The target was a SWIM-type domain-containing protein from Methanonatronarchaeia, or possibly one domain of it. Its binding site combined hydrophobic side chains on β-strands with neighboring helices and loops, and the starting design was an 87-residue helical minibinder.

Target sequence: MTGGTDLPEIEEDVVELYGKRGKKAVRGVRRDCVKKYRDFWVVVGSKDHIVINDSFCDCEDYLYEVSSVNSDVEYCWHAIAVRLAKMTGRYSEVDAWYHEIQDLL

Starting binder sequence: GEKHLNIQVKLHLKQARPLKRRVIKRIKKEKGNKNYLIKKIDKLFDKYEKELFEIQDKYGIGNSPEMFKEIKKLLKKLKIEAKKILQ

Folding the sequences together gives this model.
């Protein structure tokens, strides 16, 4: 069933919930920066970052803020962007598995 | 043949290097350049990397929520132990 939520309908709520990270995520989705691979996601930006399990990201925000023991930060903006992309259907697809391309990275 | 690392293991191993450097930098700033503390951090990160390879052996190249949950626990444990060394 299609008819999911679109960005304009949820943008205010996302920004209220996640603040600046939410703003970045909405902008990333709007600009088609979220790419779906077969078994991982990439968010394109000044640097490209891998997102897996809607939570892990290889960015510094994830490493130092999100994954901290005492963190009040649930997601980096890249993970939020992937979650929004899934809800809105706004992403591009790349037909590749991580295993197939990991030696190129 | 070559052994292909699971994406979760590979990425957490890659993130371990900058995390370790940051912990060592903090030790130098707060406690001085003390070799015994740096050696404790080296051993701690060696253990973490070995545990990541054990998870690799358990789950193979699959990607599952259970595997991610185990890795998150290891990373949390690593950060707790590093914090104790800094205190």
């Amino acid at each position: 069933m299609t008819g999911g939520t679109d960005l304009p309908e949820i943008e205010e709520d996302v920004v209220e919930l996640y603040g600046k990270r939410g703003k970045k995520a909405v902008r990333g989705v709007r600009r088609d920066c979220v790419k779906k691979y077969r078994d991982f996601w990439v968010v394109v930006g000044s640097k490209d970052h891998i997102v897996i399990n809607d939570s892990f990201c290889d960015c510094e925000d994830y490493l130092y803020e999100v994954s901290s023991v005492n963190s009040d930060v649930e997601y980096c903006w890249h993970a939020i962007a992937v979650r929004l992309a899934k809800m809105t259907g706004r992403y591009s697809e790349v037909d590749a598995w991580y295993h197939e391309i990991q030696d190129l990275l | 043949g070559e052994k292909h690392l699971n994406i979760q293991v590979k990425l957490h191993l890659k993130q371990a290097r900058p995390l370790k450097r940051r912990v060592i930098k903090r030790i130098k700033k707060e406690k001085g350049n003390k070799n015994y503390l740096i050696k404790k951090i080296d051993k701690l990160f060696d253990k973490y990397e070995k545990e990541l390879f054990e998870i690799q052996d358990k789950y193979g190249i699959g990607n599952s929520p259970e595997m991610f949950k185990e890795i998150k626990k290891l990373l949390k444990k690593l950060k707790i132990e590093a914090k104790k060394i800094l205190q």

Binder helix 1 lay across target residues F40, I50, I52, F56, L63, Y64 and Y98, while helix 3 met target N53, S55, F56, L63, S67 and V69. Each variant was made from, and compared with, the best design so far, termed the incumbent. All structures and outcomes were computed rather than measured and, however plausible, remain unverified.

## Variant 1: P18M

P18M, in binder helix 1, was predicted to be unfavorable for binding. The proline had rested against target L63, and with methionine the binder could not be placed reliably. A long, flexible side chain may have fitted this spot less well than the compact ring.

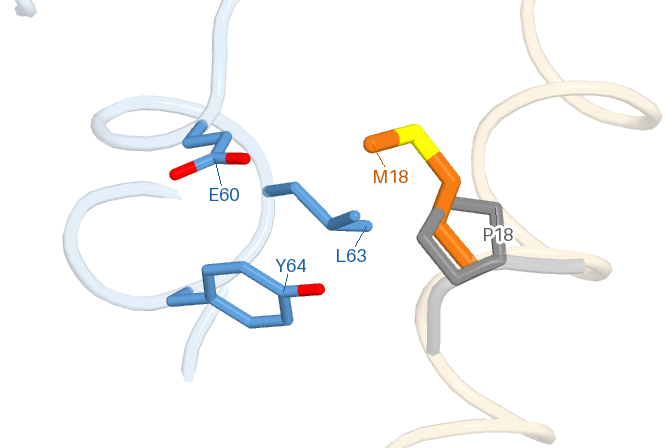
P18M beside target E60, L63 and Y64, with the old side chain in gray, the new one in orange and target residues in blue. Here and below, any dashes link polar atoms that lie close in one sampled model; some don't hold up in repeat predictions, and the text doesn't count them.

## Variant 2: Q8M

When Q8M was introduced into helix 1 of the incumbent, predicted binding was weakened. The glutamine had lain against target I52, and no dependable binding mode emerged with methionine. Greater hydrophobicity alone was apparently insufficient, even beside an isoleucine.

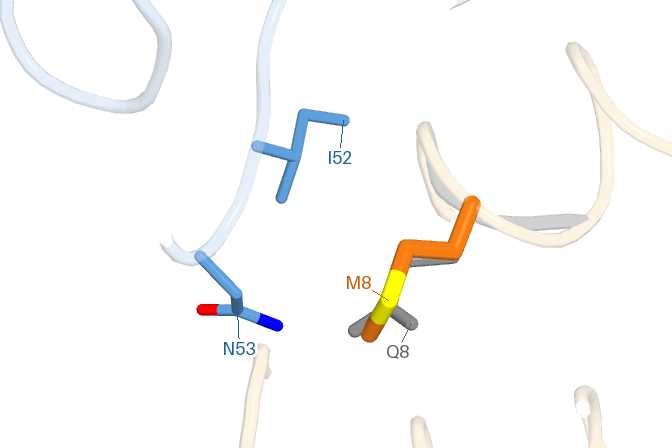
Q8M beside target I52 and N53.

## Variant 3: L11M, Q15H, P18D and I80Q

Modeling suggested that, upon L11M, Q15H and P18D in helix 1 and I80Q in helix 3, the binder lost affinity for the target. Binder L11 had contacted target I50 and F56, while binder Q15 had lain against target F56 and L63 and hydrogen-bonded to the C57 backbone. Binder P18 and I80 had met target L63 and V69, respectively. The variant's placement was uncertain, and no single substitution could be blamed.

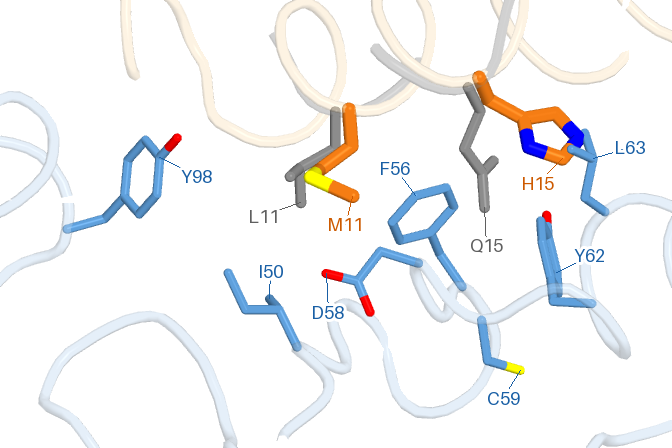
Q15H and L11M among target I50, F56, D58, C59 and L63.

## Variant 4: H4Y, I7L, K69E and K72L

With H4Y, I7L, K69E and K72L together, the computed binding outlook was strongly positive. In the binder's N-terminal loop, Y4 reached target Q102, whereas histidine had made no lasting contact. In helix 1, L7 kept the isoleucine's partners, target F40, I52 and Y98. In helix 3, L72 settled against target S67, where lysine had only grazed target Y62, and position 69 still lacked a steady partner.

Elsewhere, the backbone of binder L5 gained a hydrogen bond to target Y98, and binder K10 lost its contact with that ring. Better packing in separate parts of the site may explain the gain, although no substitution was tested alone. All four were carried forward in the new incumbent.

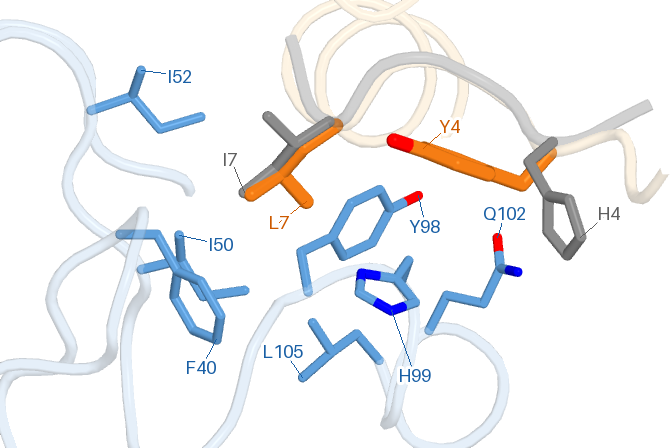
I7L and H4Y among target F40, I52, Y98 and Q102.

## Variant 5: E54K

The binder was altered by E54K, and its predicted grip on the target was thereby greatly loosened. The glutamate, in helix 2, had no persistent target contact, yet reversing its charge left the complex poorly defined. The contacts did not explain this result.

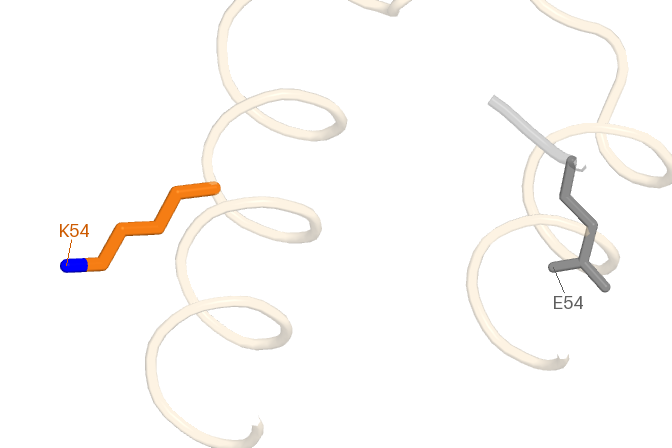
E54K, with no target residue close enough to be drawn.

## Variant 6: P18M

P18M, now made in variant 4, was predicted to be highly unfavorable for binding. In this incumbent the proline backbone formed a hydrogen bond with target Y64, and methionine again gave no reliable placement. Because methionine can offer the same backbone carbonyl, the loss may have reflected the local shape that proline imposed.

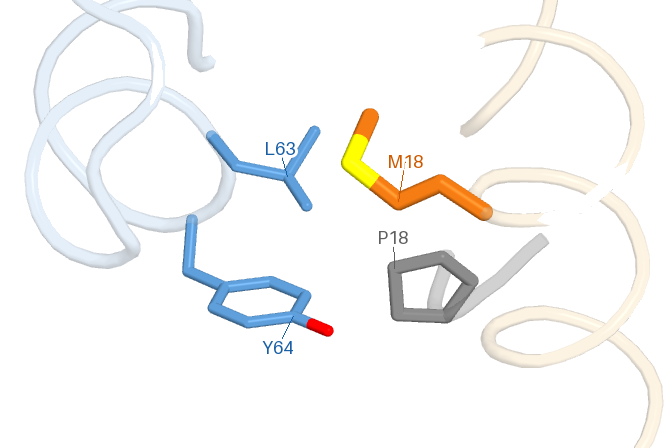
P18M beside target L63 and Y64.

## Variant 7: K79Q

When K79Q was introduced into helix 3, modeled binding was sharply weakened. The lysine had hydrogen-bonded to target S67 and to the backbone of target L63, and without it the binder found no convincing position. Glutamine can also donate hydrogen bonds, but it is shorter and uncharged, and perhaps could not bridge these partners.

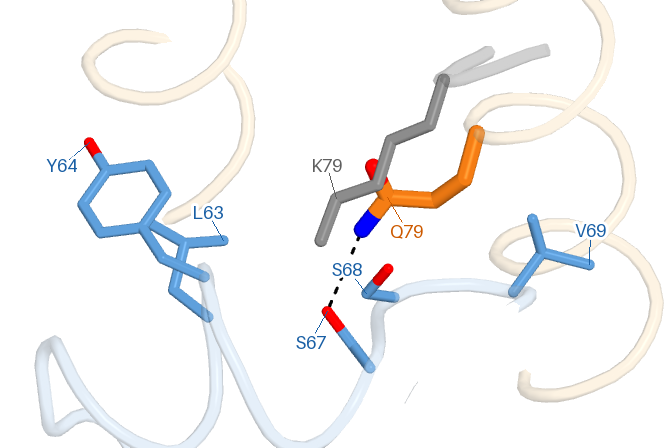
K79Q near target L63, S67 and V69.

## Variant 8: L7M

Modeling suggested that L7M cost the binder much of its affinity. The helix 1 leucine had nestled against target F40, I52 and Y98, and the variant had no well-defined binding mode. Since methionine is also nonpolar and similar in size, this patch seemed sensitive to side-chain shape or flexibility.

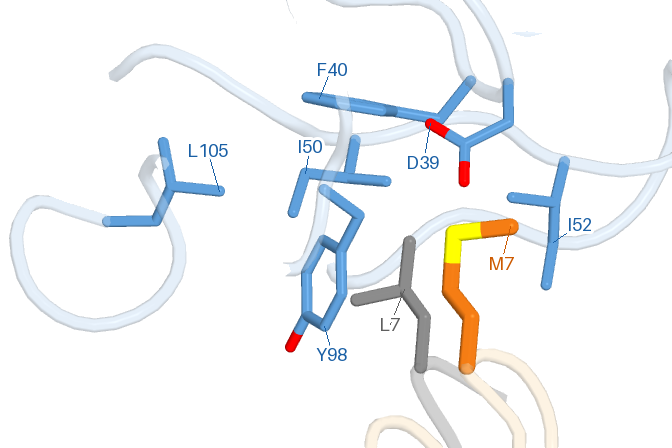
L7M among target F40, I50, I52 and Y98.

## Variant 9: L7G

For L7G, the predicted binding outlook was strongly negative. Glycine removed the side chain that had covered target F40, I52 and Y98, and the binder's position became uncertain. Lost hydrophobic packing was a likely cause, possibly compounded by a more flexible start to helix 1.

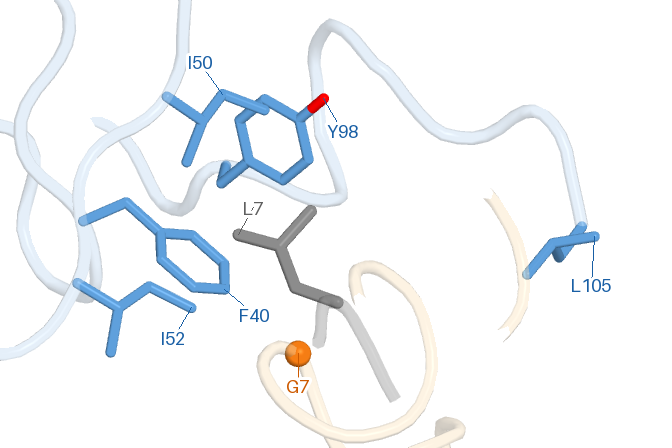
L7G near target F40, I52 and Y98.

## Variant 10: L7Q

The binder was altered by L7Q, which greatly loosened its modeled hold on the target. No trustworthy complex was obtained. A polar amide was presumably a poor replacement for leucine against target F40, I52 and Y98, since burying it carries a cost unless its hydrogen bonds are satisfied.

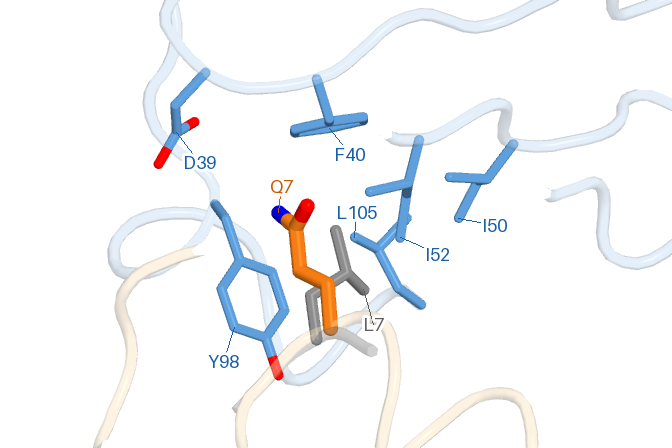
L7Q among target D39, F40, I52 and Y98.

## Variant 11: L7E

L7E was computed to be highly unfavorable for binding. It put a negative charge where leucine had met target F40, I52 and Y98, and the binder could not be positioned with confidence. These side chains probably offered little compensation for stripping water from a carboxylate.

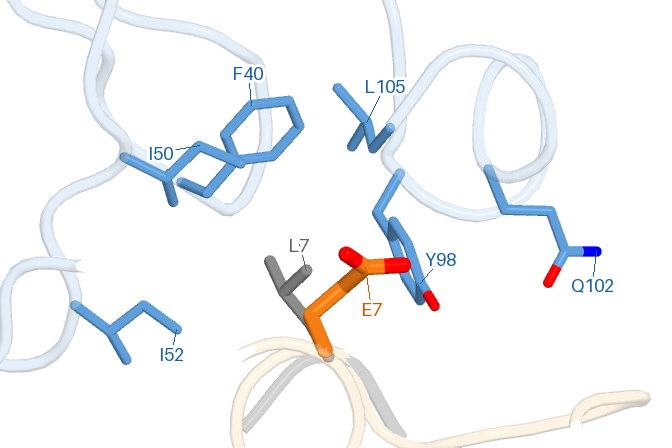
L7E among target F40, I52, Y98 and Q102.

## Variant 12: L75F

When L75F was introduced into helix 3, predicted binding was greatly weakened. The leucine had only brushed target S67, whereas phenylalanine packed against it. In helix 1, binder L11 gained contact with target I52, but binder L19 lost target Y64. The larger ring may have shifted how the binder sat, so that closer local contact came at a cost elsewhere.

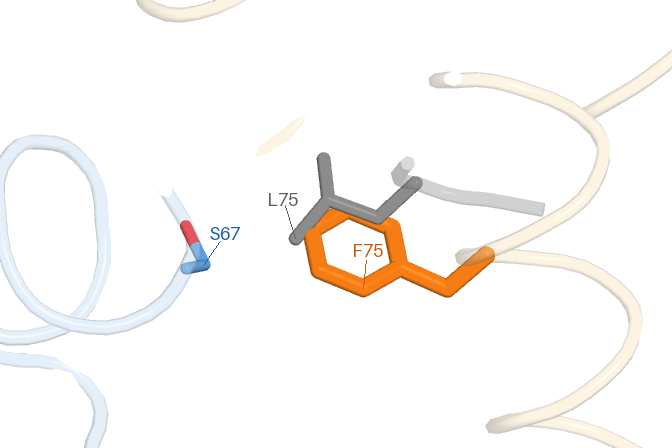
L75F beside target S67.

## Variant 13: L7K

Modeling indicated that, upon L7K, the binder lost a great deal of affinity. The leucine's packing against target F40, I52 and Y98 gave way to an unresolved binding mode. Positive charge thus failed as negative charge had, consistent with a patch that preferred a branched, nonpolar side chain.

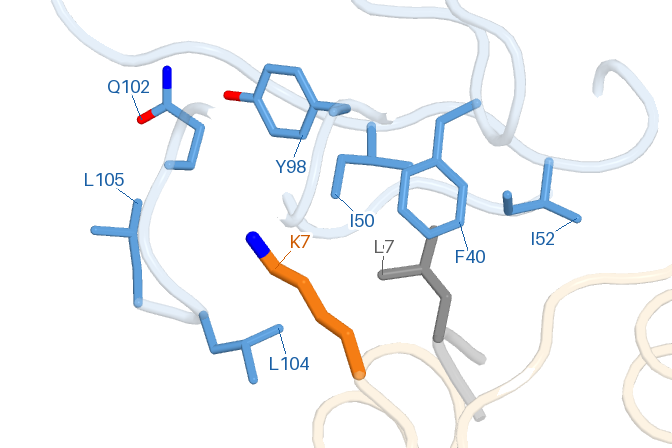
L7K among target F40, I52, Y98 and L105.

## Variant 14: E2D, K14N, P18N and R22M

For E2D in the N-terminal loop, combined with K14N, P18N and R22M in helix 1, the computed binding outlook was strongly negative. Binder E2 had no stable partner, but K14 had hydrogen-bonded to the backbone of target L105. The binder's P18 backbone and R22 side chain had both engaged target Y64. The variant could not be placed reliably, and the effects of its substitutions could not be separated.

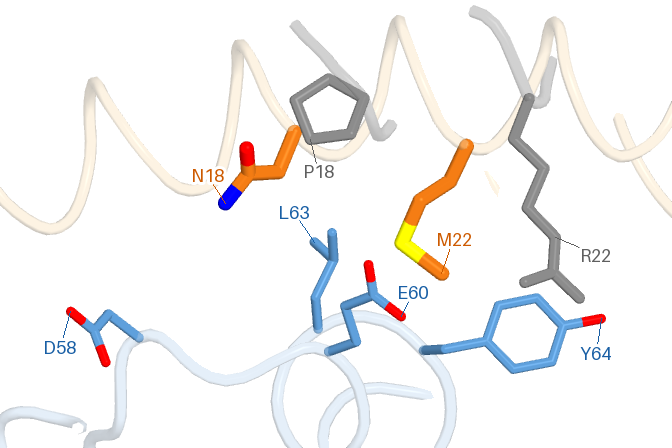
R22M and P18N near target D58, E60, L63 and Y64.

## Variant 15: F68Y

The binder was altered by F68Y in helix 3, and its predicted grip was thereby tightened. Phenylalanine had contacted target N53, S55 and F56; tyrosine kept S55 and F56 and exchanged N53 for Y62. In the nearby binder loop, N63 gained packing against target I52, and the S64 backbone hydrogen-bonded to target N53. Binder L75 also closed onto target S67.

Tyrosine may have suited this partly polar surface by preserving aromatic packing while adding a polar tip, although no hydrogen bond from its hydroxyl to the target was seen. This variant became the incumbent.

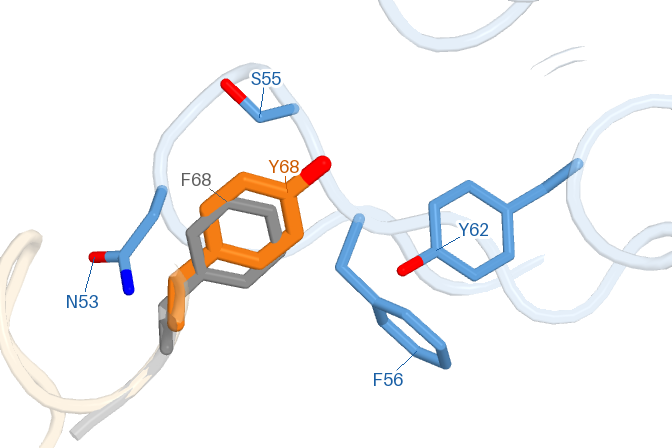
F68Y among target N53, S55, F56 and Y62.

## Variant 16: L7F, L19F, L72Q and L75F

The combination of L7F, L19F, L72Q and L75F was predicted to be highly unfavorable for binding. In binder helix 1, L7 had contacted target F40, I50, I52 and Y98, and L19 had met target L63. In helix 3, L72 and L75 had both rested on target S67. No credible arrangement emerged for the variant. Crowding by the added rings was plausible, but only L75F had been tested alone, in an earlier incumbent.

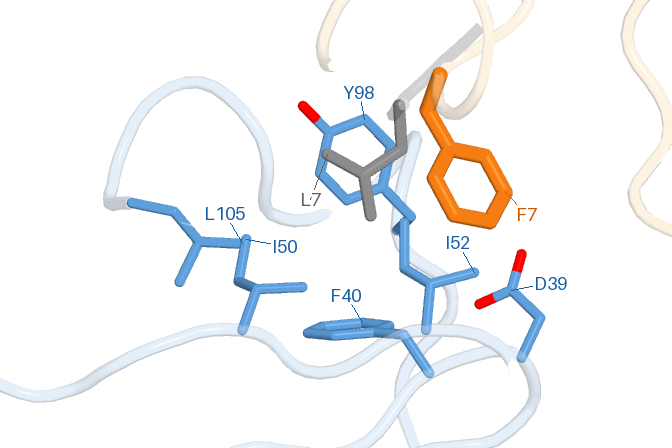
L7F among target F40, I50, I52 and Y98.

## Variant 17: Q8L

When Q8L was introduced into helix 1, modeled binding was improved. Leucine kept the glutamine's contact with target I52 and also reached F56, although binder L7 lost touch with target I50. Methionine had fared poorly here, so the benefit may have depended on leucine's branched shape or on the substitutions accumulated since. Q8L was carried forward.

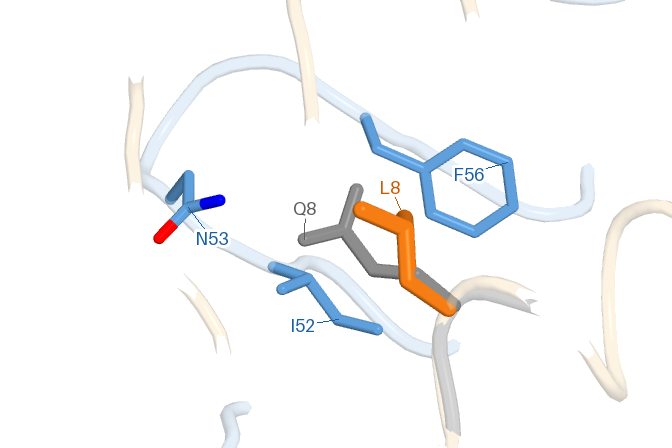
Q8L beside target I52, N53 and F56.

## Variant 18: Y68F

Modeling suggested that, upon the reversion Y68F, the binder lost much of its affinity. The tyrosine had lain against target S55, F56 and Y62, and removing its hydroxyl left the binder without a dependable placement. This supported the preference for tyrosine, although the contacts did not explain why phenylalanine had been tolerated before Q8L.

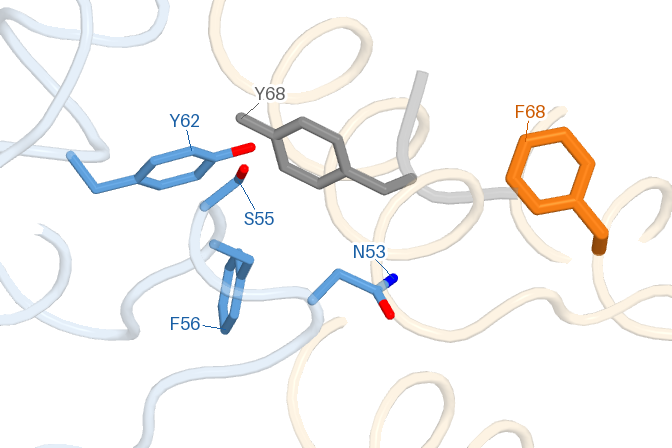
Y68F among target N53, S55, F56 and Y62.

## Final design and target preferences

The best design was variant 17, which carried H4Y, I7L, Q8L, F68Y, K69E and K72L. It was predicted to bind far better than the starting design, and its interface was modeled with confidence.

Final binder sequence: GEKYLNLLVKLHLKQARPLKRRVIKRIKKEKGNKNYLIKKIDKLFDKYEKELFEIQDKYGIGNSPEMYEEILKLLKKLKIEAKKILQ

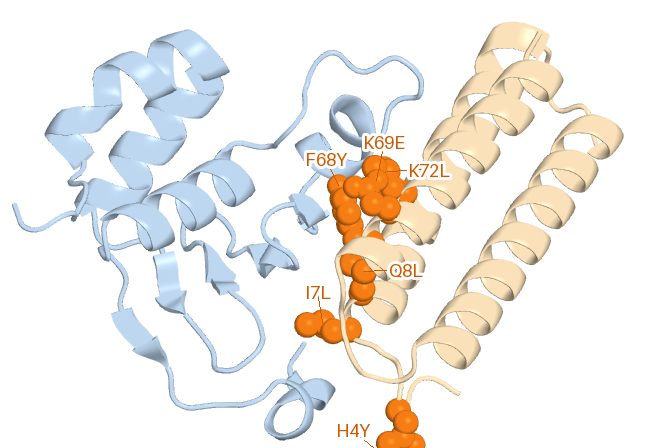
The final complex, with the target in pale blue, the binder in pale orange and side chains that differ from the start as orange spheres.

The predictions favored leucines at binder positions 7, 8 and 11, together covering the hydrophobic surface of target F40, I50, I52, F56 and Y98. Further along helix 1, binder L19 and R22 packed against target Y64. Hydrogen bonds accompanied this packing: binder Q15 engaged the target backbone from C57 to C59, binder K10 and K14 engaged it at Q102 and L105, and binder H12 bonded to target Y62. Apart from positions 7 and 8, none of these was tested individually.

On helix 3, the predictions favored tyrosine at 68 against target S55, F56 and Y62, and lysine at 79 to bridge target S67 and the L63 backbone. Leucines at binder positions 72 and 75, with K76 and I80, covered target S67 and V69.

The predictions argued against glycine, methionine and polar or charged residues at position 7, methionine at 8, replacement of proline at 18, phenylalanine at 75, glutamine at 79 and, for reasons the contacts left open, lysine at 54. Overall, they favored branched aliphatic side chains on the hydrophobic patch, flanked by hydrogen bonds to the target backbone.